A minibinder for a plant trafficking protein particle complex subunit

The surface covered by the binder consisted of parts of two helices and the loop between them, on a trafficking protein particle complex subunit from flowering plants (Mesangiospermae). It offered an acidic side chain, a neighbouring proline and phenylalanine, and a cluster of polar residues.

Target sequence: MIVCVAVVGHQNNPLYIQSFTDADDALKLHHIVHCSLDVVDERVNNPKKSGPTLNETFLGLLYPTENYKVYGYLTNTKVKFILVTTDLDVRDADVRNFFRRFHAAYVDAVSNPFHVPGKKITSKTFAETVSTIVKSFGLSSAG

Starting binder sequence: NEMMRIIRRMYRYLSLAQRRQLRRWVRMHMRMRARELGSEALARRDVVRLLRMNLIDNKVNPPQ

Predicted structure:
């Protein structure tokens, strides 16, 4: 089950964060996202581990915890996507498919004549699309 | 026709400068998407889809 998703700007400024759990867990999930940014920066700034150039790529599992797996994705514009799931048996292929759909939703949200780069995403249609993607996660695998 | 209907709705709350910004954005995106997709009709559908999203979002968060 996806419990949190985030969009983080180039300077590690949060542009969007949404949890799908009770309010008591939301602060913990926001902290987990914040901590994962150090791992993302390490992989971006140390190319010998990720190859010669890290343009637009699935970063894979950033770190596991006892209760969560945290995955990352970097766009070609250096915006970061973070996914936090409680599904410890999740396949990389399913996470890649999530990021593909999430990236498409993000592109639509910023394809607005009045969107200001680097500002928080306040698009209601983005939030609704993200909720749909999150709800559909794992359903094709289960059914 | 559908594109012009959406643009007219947006004009109700846009300044003259914002209207010019919108027209330029539409022209650029139509050009870009037609080139990428190889079809003006597909580009138009995509731009209309984006404008519908923008119209909904602007009701919640009007342009500054």

In the 64-residue binder, L14, Q18, Q21 and P63 gathered around target F114, while W25 lay against target S111, N112 and P113. The binder's third helix ran from target D108 to the segment T122 to T125. All structures and outcomes described here were computed, and remain plausible predictions untested by experiment. Each candidate was compared with the current lead, initially the starting design.

The L14I/L22E/R49I candidate was predicted to bind far less strongly. In the lead, loop residue L14 touched target F114, L22 on the second helix grazed P113 and F114, and R49 formed a salt bridge with target D108. The candidate could not be placed reliably on the target. Losing the bridge or bringing a charge near nonpolar rings may have hurt, but the substitutions were not tested separately.

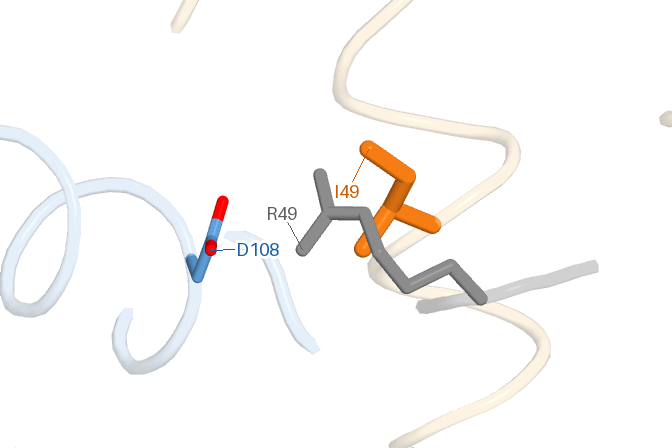
R49I beside target D108, with the old side chain in gray, the new one in orange and the target in blue. These views use one predicted model apiece and draw its polar contacts as dashes; the discussion ignores those that don't recur across predictions.

Following D57N, the modelled complex was far less stable. D57, on the third helix, hydrogen-bonded to target S123 and T125 and to the backbone of K124 and T125. Asparagine kept these contacts, so the likely difference was charge: a carboxylate generally accepts stronger hydrogen bonds from hydroxyl and backbone NH groups than a neutral amide does.

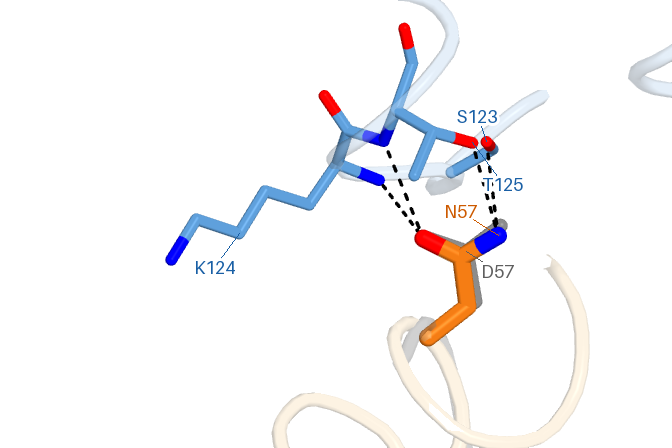
D57N with target S123, K124 and T125.

Set against the current lead, I56T showed inferior predicted binding. The isoleucine, on the third helix, rested against target T125, which the smaller, more polar threonine scarcely reached. Binder N61 also lost its hydrogen bond to the target's T122 backbone, suggesting that nonpolar bulk at 56 helped seat this end of the helix.

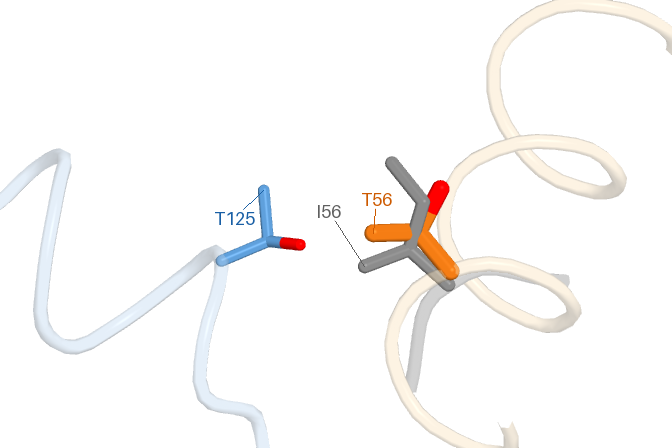
I56T with target T125.

The D57F candidate was expected to bind much less strongly. No dependable arrangement of the complex emerged. Phenylalanine has neither the charge nor the oxygens with which aspartate engaged target S123 to T125, and its ring was probably too bulky for the site.

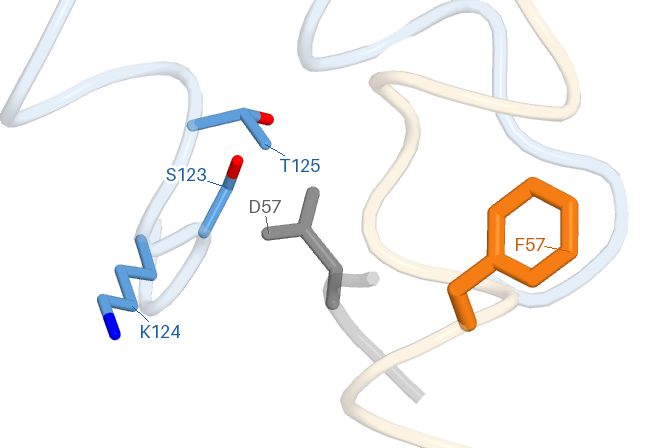
D57F, laid onto the earlier design's pose, with target S123, K124 and T125.

With P63E, the computed complex became less stable. The proline in the binder's tail had lain against target F114, whereas glutamate found no lasting partner, and binder N54 lost its packing against target N112. A proline ring plausibly suited the aromatic surface better than a flexible, charged chain.

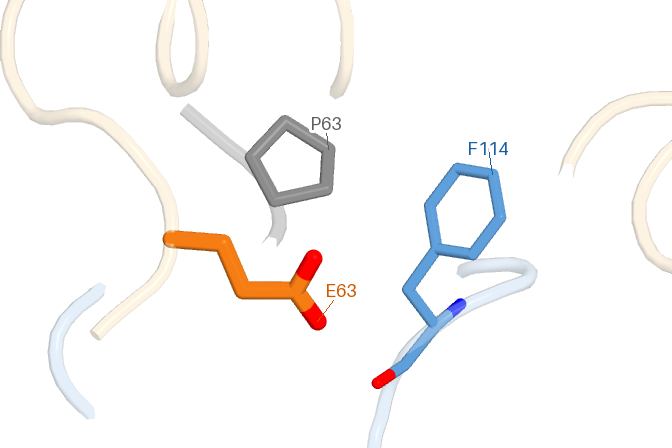
P63E with target F114, the old binder laid onto the new pose.

The predicted binding of N61Y was inferior to that of the current lead. The tail asparagine had hydrogen-bonded to the backbone of target T122. Tyrosine, perhaps too large to take its place, made no persistent contact, and the packing of binder N54 against target N112 again disappeared.

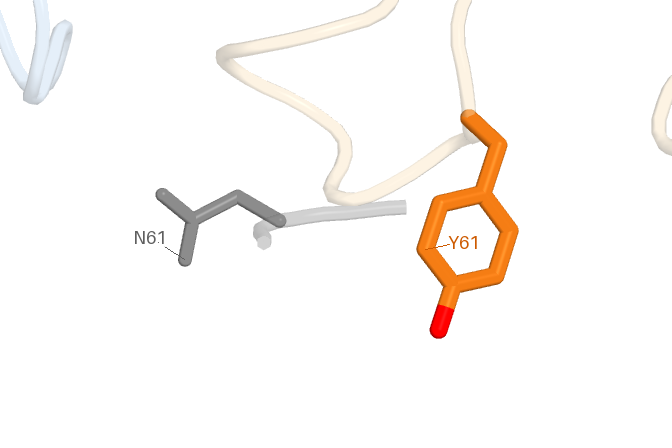
N61Y, the old binder laid onto the new pose, with no target residue near enough to draw.

The Q21K candidate was predicted to bind more strongly, and became the current lead. On the second helix, glutamine had touched target F114 and hydrogen-bonded to the backbone of P113. Lysine, whose long hydrocarbon stem can lie along a ring, retained only the F114 contact in this model. The contacts therefore did not explain the gain.

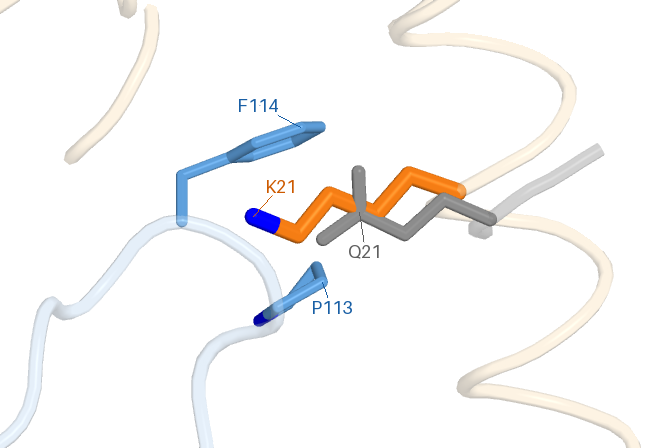
Q21K with target P113 and F114.

Following K21Q/N58A/N61L, the modelled complex was much less stable. Q21 recovered its bond to the target's P113 backbone, and binder L22 now touched P113. However, third-helix N58 had bonded to target N112 and touched F114, N61 had bonded to the T122 backbone, and neither replacement held a contact. Binder P63 also left F114, and N54 lost a bond to the target's S111 backbone. These losses probably added to the cost of reversing Q21K.

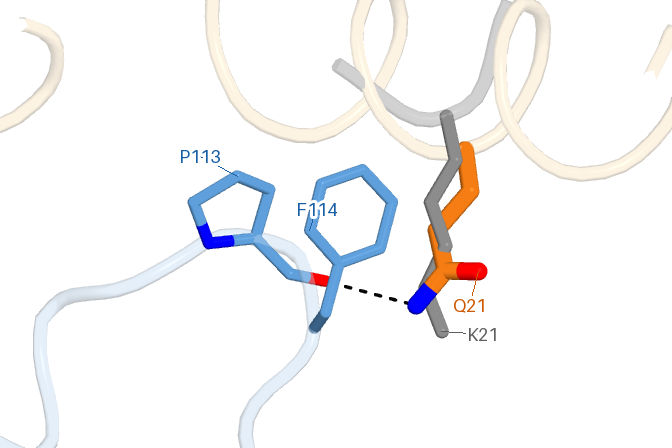
K21Q with target P113 and F114.

Compared with the current lead, K21Y/D57Q/P63F was far inferior in predicted binding. Its position on the target was uncertain. It altered K21 and P63, both against target F114, and put a longer, neutral amide at 57. The earlier results made the loss of D57 a sufficient explanation, though not necessarily the only one.

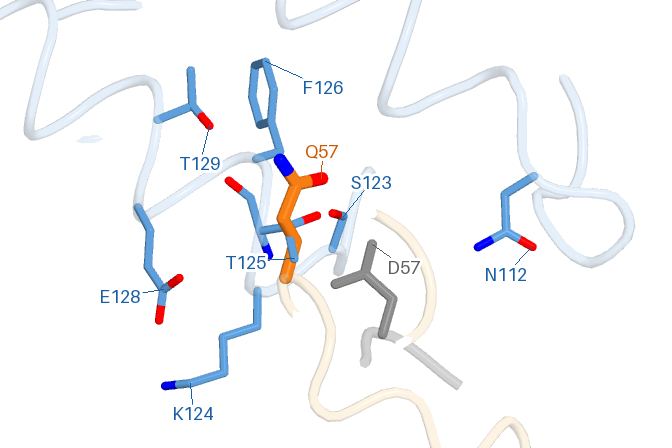
D57Q, laid onto the earlier design's pose, with target residues including N112, S123, K124 and T125.

The M53H/D57G/N58Y candidate was expected to bind far less strongly. It too lacked a reliable bound structure. In the lead, M53 lay against target D108 and T125, and N58 engaged N112 and F114. Glycine removed the carboxylate between them and may also have loosened the third helix, but the individual costs were unresolved.

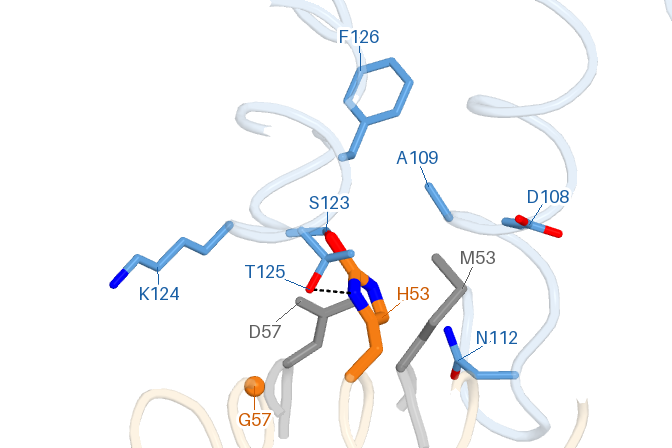
D57G and M53H with target residues including D108, S123, K124 and T125.

After H29R/N54Y/K59E, the computed complex was more stable, and all three substitutions were carried forward. Third-helix N54 had hydrogen-bonded to target N112 and the S111 backbone. Tyrosine instead bonded to the backbone of D108 and N112 and spread across S111, N112 and P113. Binder W25 exchanged its packing against S111 and N112 for a bond to the S111 backbone, and binder L50 lost touch with S111. Position 29, on the second helix, only brushed S111 before and after, and position 59 made no lasting contact. Y54 was thus the likeliest contributor, although this candidate did not isolate it.

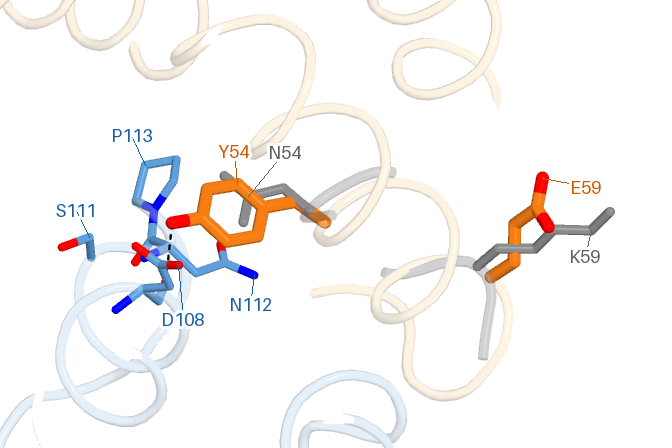
N54Y and K59E with target D108, S111, N112 and P113.

Set against the current lead, N58I showed superior predicted binding and was retained. By this stage N58 only skimmed target N112 and F114, so it had little to lose. Isoleucine made no persistent target contact, leaving the improvement unexplained by the interface; an effect on the binder's own helix or packing was possible.

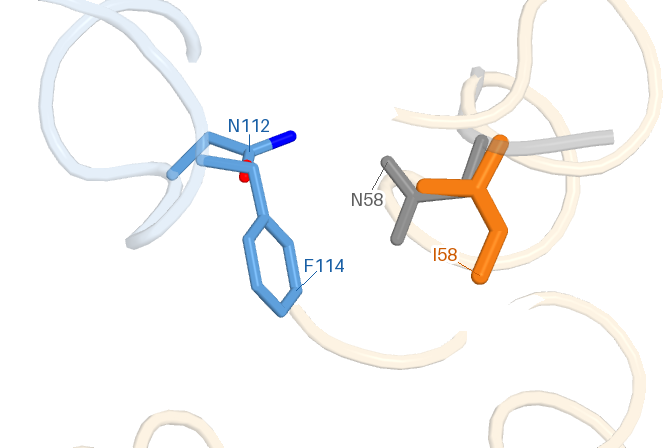
N58I with target N112 and F114.

The M53K candidate was predicted to bind about as strongly as the lead, which kept its methionine. Both side chains lay against target T125, and lysine added a salt bridge to D108. The cost of drawing the charged groups out of water may have cancelled their attraction.

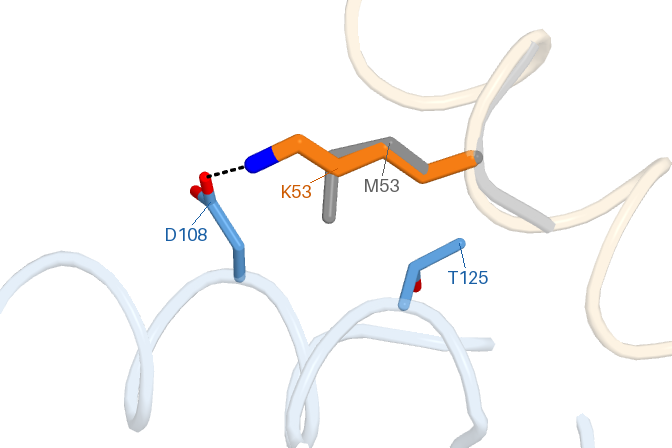
M53K with target D108 and T125.

Following Q18E/L50V/M53Y, the modelled complex was far less stable. In the lead, second-helix Q18 touched target F114, while L50 and M53 on the third helix touched D108 and T125 respectively. The candidate had no trustworthy placement. A charge beside the ring, a shorter branched chain at 50 or crowding at 53 could each have contributed.

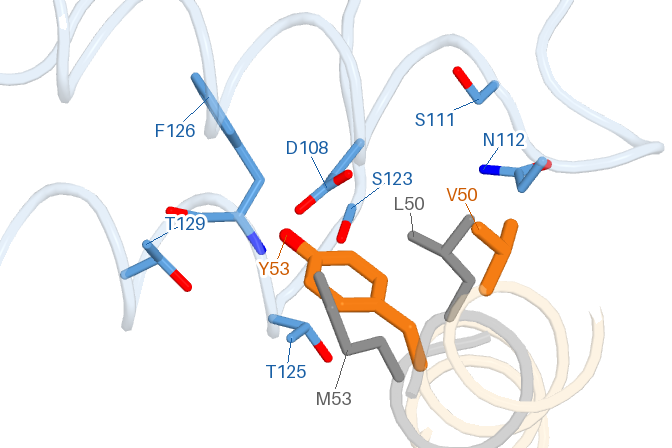
M53Y and L50V with target residues including D108, S111 and T125.

The predicted binding of S15N/Y54F/P62F fell below that of the current lead. Loop positions 15 and 62 had no lasting target contact in either form. F54 preserved the packing against target S111, N112 and P113 but, lacking a hydroxyl, lost the bonds to the D108 and N112 backbone. This suggested a role for the hydroxyl, although binder P63 also lost target F114, possibly because its neighbour had changed.

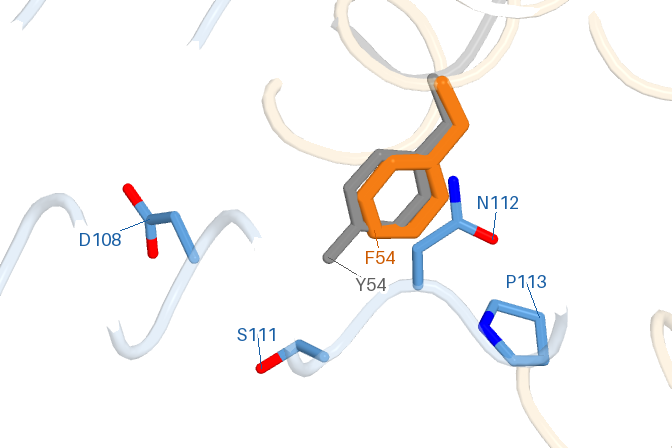
Y54F with target D108, S111, N112 and P113.

The I58R candidate was expected to bind much less strongly. Neither residue held a steady target contact, yet the interface shifted. Binder Y54 lost its bond to the target's D108 backbone and its packing against S111. Binder W25 traded its S111 backbone bond for packing against S111 and N112, and K21 gained contact with P113. The long, charged arginine apparently disturbed the fit indirectly.

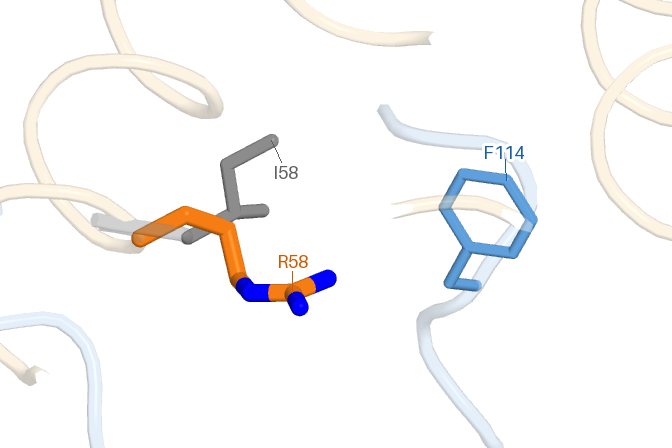
I58R with target F114.

The best design overall carried Q21K/H29R/N54Y/N58I/K59E. Its predicted binding was far better than that of the starting design, and its interface was modelled with confidence.

Final binder sequence: NEMMRIIRRMYRYLSLAQRRKLRRWVRMRMRMRARELGSEALARRDVVRLLRMYLIDIEVNPPQ

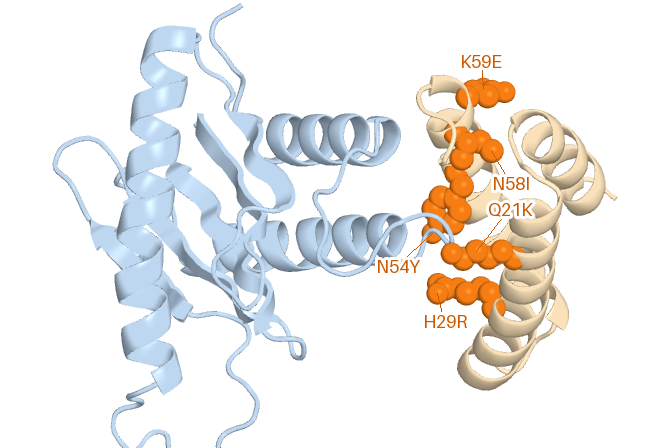
The final complex, with the target in pale blue, the binder in pale orange and side chains that differ from the start as orange spheres.

Above all, the predictions favored aspartate at binder position 57, facing target S123 to T125; every candidate without it fared far worse, even with asparagine. They favored isoleucine at 56 against target T125, with either methionine or lysine at 53. At 54 they pointed to tyrosine, whose ring covered target S111 to P113 alongside W25 and whose hydroxyl could reach the backbone. Around target F114 they preferred proline at 63 and lysine at 21, which in the final model also bonded to the P113 backbone. Isoleucine was preferred at 58 despite making no steady contact.

The best design also kept L14 and Q18 against target F114, and R49 and L50 against target D108, though these were only ever changed in combinations. The substitutions to avoid, on these predictions, were a neutral residue at 57, threonine at 56, arginine at 58, tyrosine in place of N61 and glutamate in place of P63.